How do you get a grip on a protein surface where positive and negative charges sit side by side with oily groups? Charged side chains are already comfortable in water, so a binder has to repay them for any water it displaces. That is our problem with this target, a helix-hairpin-helix DNA-binding motif class 1 domain-containing protein from unclassified Acidobacteriota.

Here is the target sequence: MSAQGAATDARPPATSASAINLNTASSVELERLPGVGPAMARRIIEYREKNGGFKKVEDLMNVQGIGEKRFLELRSQIVVTPAKAAQ

And here is our starting minibinder, 73 residues long: SDARDSEELSFALDELRRLAEEGDEAGARRVIEEQIPRARRLGQPLANLIYFIRQYVAPRFPALAEEELRKAQ

This is the structural model for those sequences.
């Protein structure tokens, strides 16, 4: 949101380190994950908005269509920056 | 609400992982059994509970994990 270059370009590498942050990724970025299409990407974003963000990568399995097998395939490609308070 | 229940499940799963890592089988059982009805009400999040049981409980307490997975599935 406030990603304009404060003192330093608060611009990390755009696709930094092959990991996609579940709390900040756009639907397009999420669709780059294996097995994640447009409908699933939308559900991930909806979960994030309804629940105040993801607290850990395993929360992804709360999203419709993402079971254990899919999650294990995704785990090395995702990160979560902890929201300060999910309340 | 479903959002609040989902958040509480997520917190409880963190607790489950910690209890299993500490070797507290009785604590792990209590958390699993408390969370099964919540996860079933939520639907898809039952998969997350099953994952935590398989990933963190089964390696340390295989009999508990087998019993609770049968209840959850």
């Amino acid at each position: 949101m406030s990603a304009q270059g404060a003192a330093t370009d608060a611009r990390p590498p755009a696709t930094s380190a092959s990991a996609i942050n579940l709390n900040t990724a756009s639907s397009v970025e999420l669709e780059r994950l294996p097995g994640v299409g447009p409908a699933m990407a939308r559900r991930i974003i909806e979960y994030r908005e309804k629940n105040g963000g993801f607290k850990k990568v395993e929360d992804l399995m709360n999203v419709q269509g993402i079971g254990e097998k899919r999650f294990l395939e995704l785990r090395s490609q995702i990160v979560v920056t902890p929201a300060k308070a999910a309340q | 609400s479903d959002a609040r229940d989902s958040e509480e499940l997520s917190f409880a799963l963190d607790e489950l992982r910690r209890l299993a890592e500490e070797g507290d089988e009785a604590g792990a059982r209590r958390v699993i059994e408390e969370q099964i009805p919540r996860a079933r009400r939520l639907g898809q999040p039952l998969a997350n509970l099953i994952y935590f049981i398989r990933q963190y409980v089964a390696p340390r307490f295989p009999a508990l994990a087998e019993e609770e997975l049968r209840k959850a599935q």

Every structure and binding outcome here is predicted, not measured. A script picks the mutations, and we compare each candidate with the reference, the best design so far. Our first reference is the starting design, which cannot be placed reliably on the target.

## Candidate 1: F52V

We begin in the binder's third helix, where Phe52 has no contacts we can assign. F52V leaves the predicted hold on the target looser than the reference's. The valine variant has no dependable placement either, so contacts cannot tell us why, and we keep the starting design.

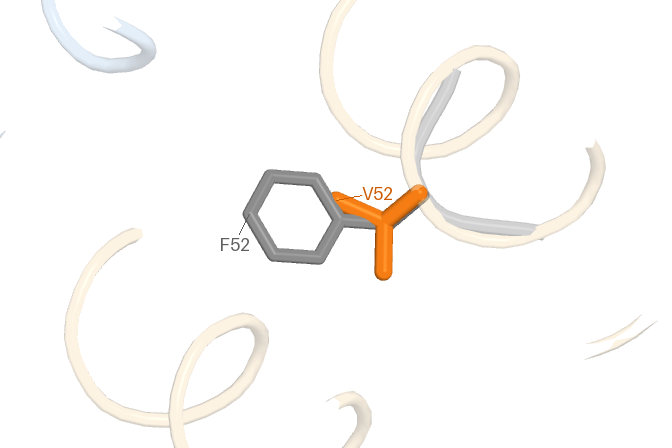
F52V, with the old binder laid onto the new pose, the old side chain gray and the new one orange; target residues, blue in these close-ups, are too distant to be drawn. Dashes in these pictures mark polar contacts in a single prediction; the text follows the consensus of the predictions, so the two can differ.

## Candidate 2: A3V

A3V enlarges Ala3, in the binder's first helix, again with no known partner. The computed affinity about equals that of the reference. How the two proteins meet remains uncertain, and alanine stays.

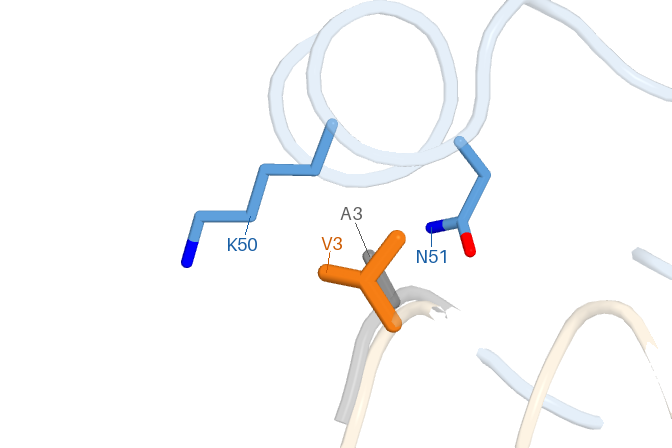
A3V, shown with target Lys50 and Asn51.

## Candidate 3: R54G

R54G removes the side chain of binder Arg54 in helix 3, whose contacts are likewise undefined. What it produces is weaker predicted binding, still without a trustworthy pose. Losing the charge could matter, as could glycine's tendency to loosen a helix. We retain arginine.

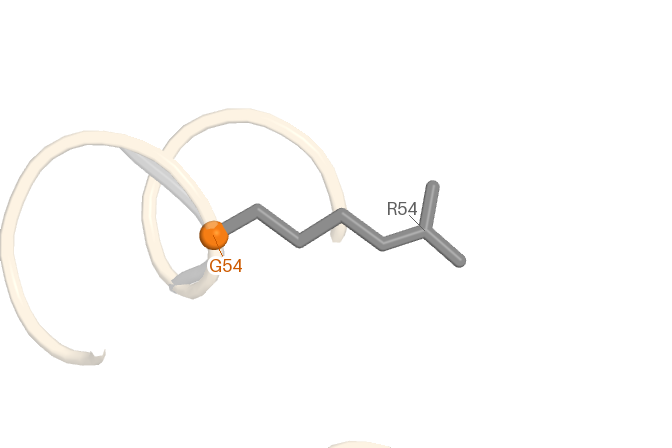
R54G, with the old binder laid onto the new pose and no target residue near enough to draw.

## Candidate 4: I50R

I50R puts a long, charged side chain in place of binder Ile50, a helix 3 residue with no assignable partner. It leaves the modelled hold tighter than the reference's. We now have a credible complex, in which Arg50 forms a salt bridge with target Glu68. That pairing plausibly helps settle the binder in one orientation, and this candidate becomes the reference.

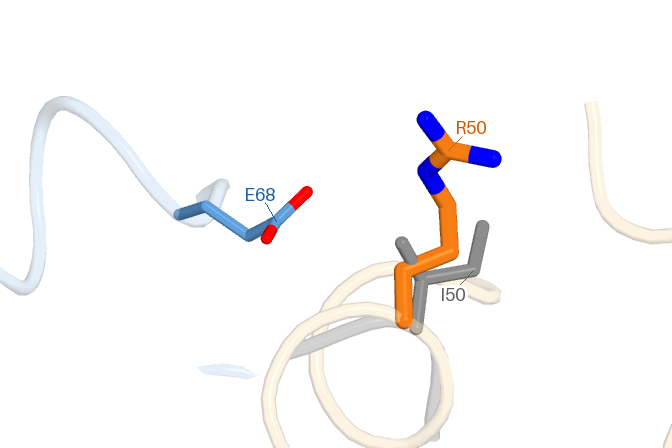
I50R, shown with target Glu68.

## Candidate 5: D2H

Binder Asp2, at the start of helix 1, just grazes target Lys50 and Asn51. The affinity expected from D2H roughly matches that of the reference. Histidine brushes only Asn51, so we seem to have traded one marginal contact for another, and the reference stands.

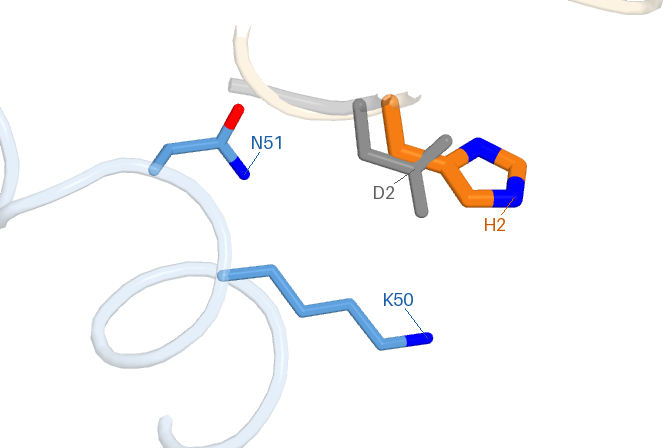
D2H, shown with target Lys50 and Asn51.

## Candidate 6: D2N

D2N turns that same lightly engaged aspartate into its neutral amide. The result is essentially unaltered binding in the prediction. Asn2 does rest against target Lys50, but the closer contact brings no evident benefit, and we set it aside.

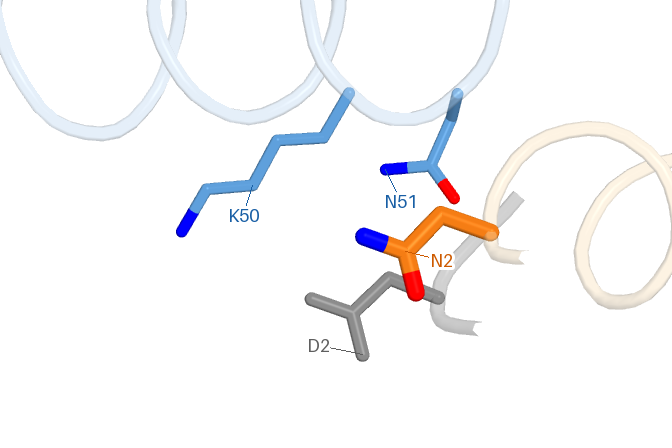
D2N, shown with target Lys50 and Asn51.

## Candidate 7: D2P

D2P replaces binder Asp2, still skimming target Lys50 and Asn51, with proline. This leaves the predicted hold tighter than the reference's. Pro2 makes the same faint contacts, so they do not explain the gain. Proline restricts the backbone and often suits the first turn of a helix, so it may steady this end of the binder. We carry D2P forward alongside I50R.

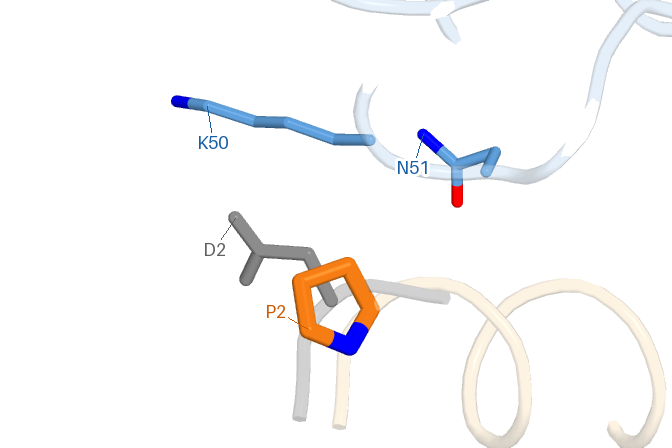
D2P, shown with target Lys50 and Asn51.

## Candidate 8: S10W

Further along helix 1, binder Ser10 hydrogen-bonds to Lys56 in a target loop. The computed affinity with S10W trails the reference's by a wide margin, and the binder no longer finds a reliable position. A likely reading is that tryptophan is too bulky for a spot that accommodates a small hydroxyl group. Serine stays.

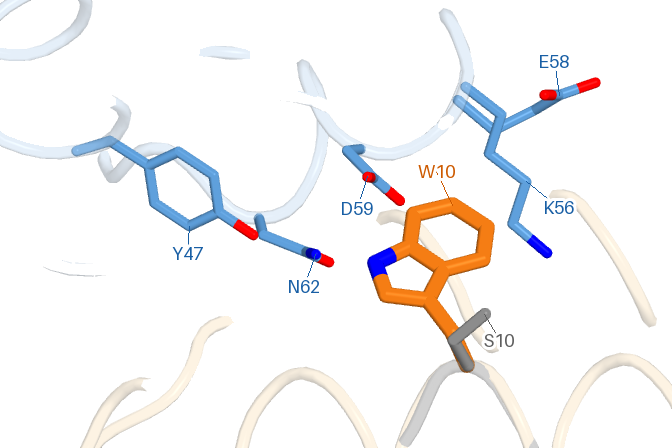
S10W laid onto the earlier design's pose, with target Tyr47, Lys56, Glu58, Asp59 and Asn62.

## Candidate 9: P45S

Binder Pro45, in the loop before helix 3, lies against target Asn62 and Gln64. What P45S produces is weaker modelled binding. Ser45 only grazes target Met61, and the effects spread: binder Arg50 loses its bridge to Glu68, and binder Ala3 its contact with Asn51.

There are new contacts too, as binder Ser10 gains a backbone hydrogen bond to target Lys56 and a hydrogen bond to Asp59, while binder Phe52 meets Lys56. They evidently do not compensate. Perhaps proline's rigidity keeps the helices aligned on the target, and we keep it.

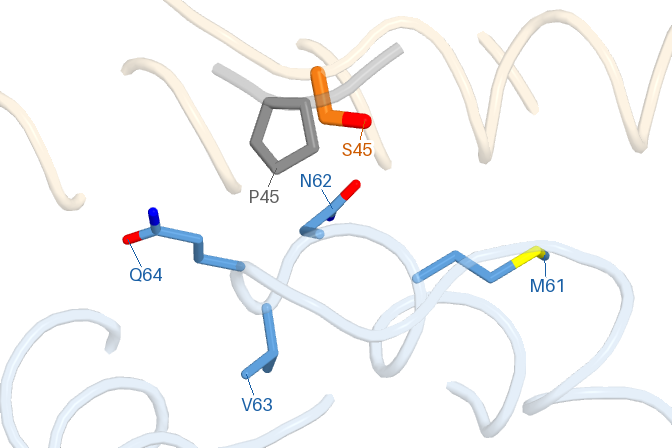
P45S, shown with target Met61, Asn62, Val63 and Gln64.

## Candidate 10: Y51K

Binder Tyr51, on helix 3, nestles among target Glu58, Met61 and Phe71. Y51K leaves the predicted hold far looser than the reference's, with no dependable docking arrangement. Lysine could in principle pair with the glutamate, but a flexible, charged chain probably cannot replace a broad ring against methionine and phenylalanine. Tyrosine remains.

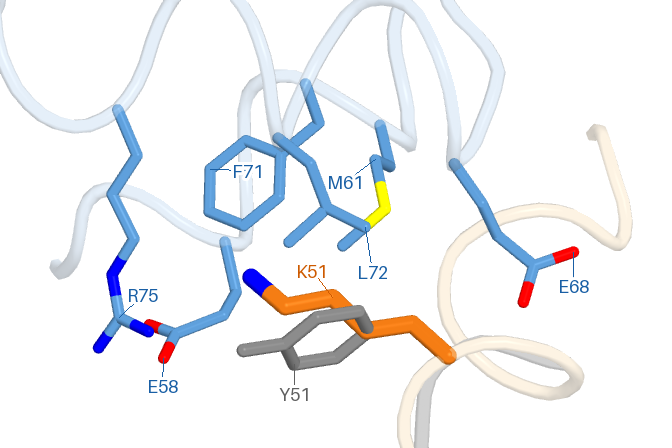
Y51K laid onto the earlier design's pose, with target Glu58, Met61, Glu68, Phe71, Leu72 and Arg75.

## Candidate 11: A47F

One helical turn earlier, binder Ala47 sits against target Met61 and Gly67. The affinity predicted for A47F falls far below that of the reference, and the placement becomes uncertain. Glycine lets a partner come very close to the backbone, so a phenyl ring here probably props the surfaces apart. We stay with alanine.

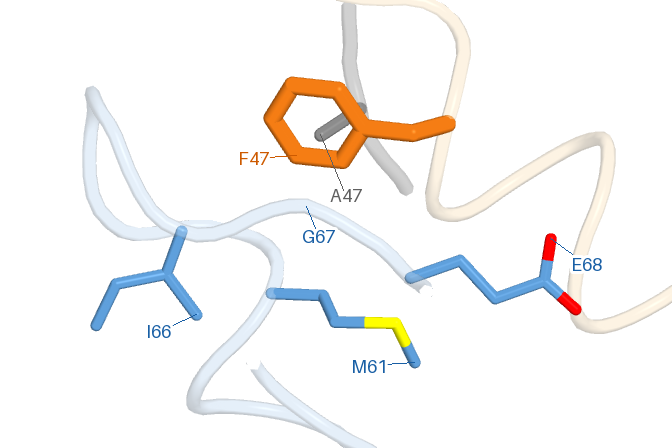
A47F, shown with target Met61, Ile66, Gly67 and Glu68.

## Candidate 12: S10E

We return to binder Ser10 and its hydrogen bond to target Lys56, this time with S10E. The prediction is much weaker binding, and no well-defined complex emerges. Glutamate might be repelled by nearby target Asp59, but since tryptophan also fares badly, limited room is the simpler inference. The reference is unchanged.

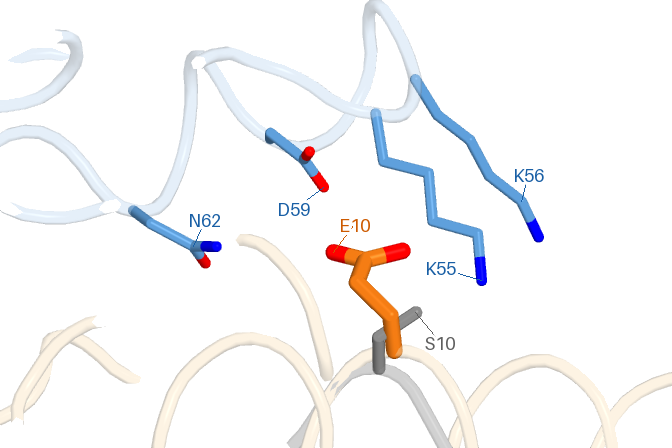
S10E, shown with target Lys55, Lys56, Asp59 and Asn62.

## Candidate 13: F52H

In the current reference, binder Phe52 on helix 3 leans against target Glu58. F52H leaves the computed hold far tighter. Histidine lies against the same glutamate, so the contacts alone do not account for the gain. A polar ring may suit a charged neighbour better while preserving a flat contact surface. Valine, tried in the starting design, offers neither ring nor polarity. Our reference is now D2P/I50R/F52H.

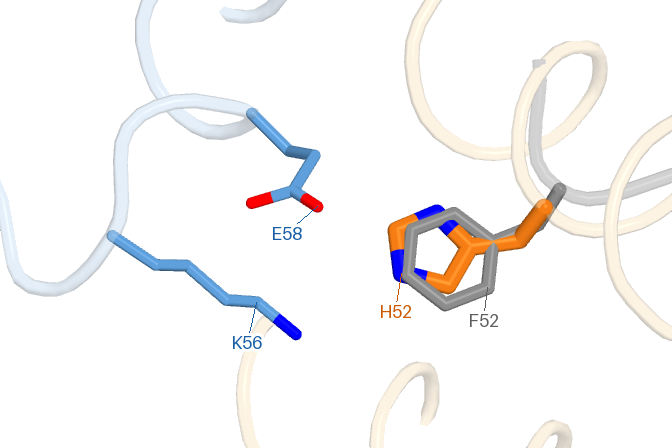
F52H, shown with target Lys56 and Glu58.

## Candidate 14: P2A

P2A changes binder Pro2, which has only glancing contact with target Lys50 and Asn51. The expected affinity lags far behind the reference's. Ala2 has no consistent partner, and its neighbours let go too: binder Ala3 and Ser6 lose target Asn51, and Ser6 loses its hydrogen bond to target Tyr47.

Meanwhile, binder Gln44 settles against target Val63 and Gln64 and hydrogen-bonds to the backbone of Ile66. The binder appears to shift, which fits the idea that proline helps position helix 1. We keep Pro2.

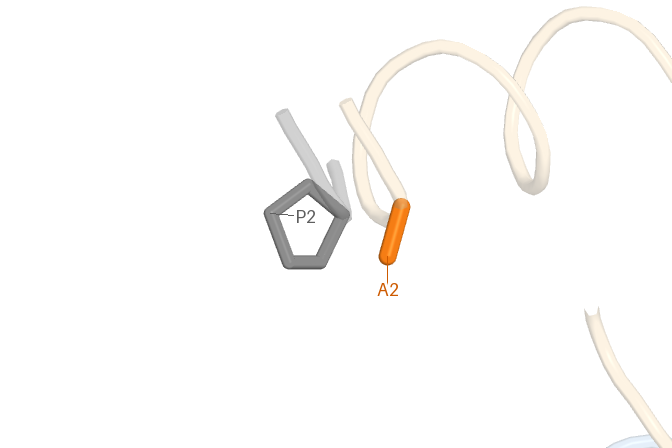
P2A, with the old binder laid onto the new pose and no target residue near enough to draw.

## Candidate 15: D14E

Binder Asp14, on helix 1, forms a salt bridge with target Lys56, and D14E lengthens it by one carbon. What this produces is about the same predicted binding. Glu14 only just reaches Lys56, yet its charge may still attract the lysine without a close bridge. Aspartate stays in the reference.

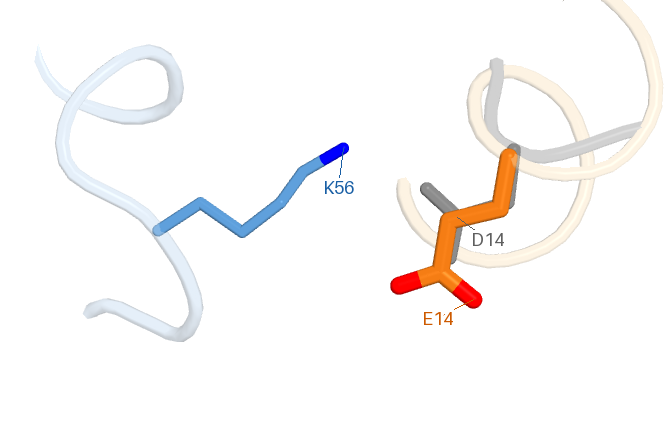
D14E, shown with target Lys56.

## Candidate 16: D14T

D14T exchanges that same salt-bridging aspartate for neutral, branched threonine. It leaves the modelled hold far looser than the reference's, even though Thr14 hydrogen-bonds to target Lys56. Taken with the glutamate result, this suggests that negative charge matters more here than direct contact. We retain Asp14.

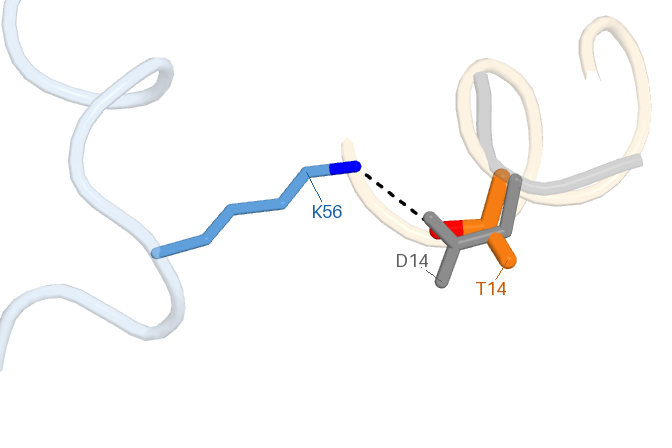
D14T, shown with target Lys56.

## What this target asks of a binder

The best design in the series is D2P/I50R/F52H, which has a confidently modelled interface and is predicted to bind far better than the start.

Its sequence is: SPARDSEELSFALDELRRLAEEGDEAGARRVIEEQIPRARRLGQPLANLRYHIRQYVAPRFPALAEEELRKAQ

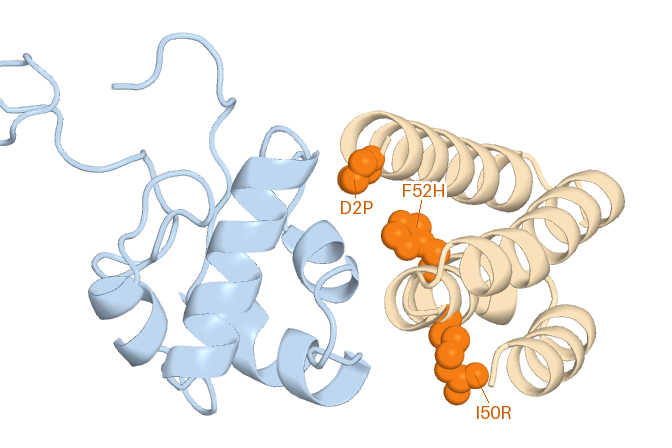
The whole final complex, with the target pale blue, the binder pale orange and the side chains that differ from the start as orange spheres.

So what do the predictions favor? Binder helix 3 carries much of the interface. It does best with small Ala47 against target Met61 and Gly67, and aromatic Tyr51 against target Glu58, Met61 and Phe71. That tyrosine also hydrogen-bonds to target Arg75 and, through its backbone, to Glu68.

Around this core, the predictions favor polar partners. Binder Arg50 and Arg54 both form salt bridges with target Glu68, and His52 offers a polar ring to target Glu58. Binder Asn48 hydrogen-bonds to target Asn62 and the Glu58 backbone, although no candidate tests it.

On helix 1, binder Ala3 and Ser6 meet target Asn51, with Ser6 also bonding to Tyr47. The preference further along is for a small serine at binder position 10 and an acid at 14, facing target Lys56. Prolines are favored at binder positions 2 and 45, probably for the backbone shape they impose.

What the predictions tell us to avoid in the binder is extra bulk at 10 or 47, lysine in place of the ring at 51, valine at 52, glycine at 54, a loss of charge at 14, and giving up either of those prolines.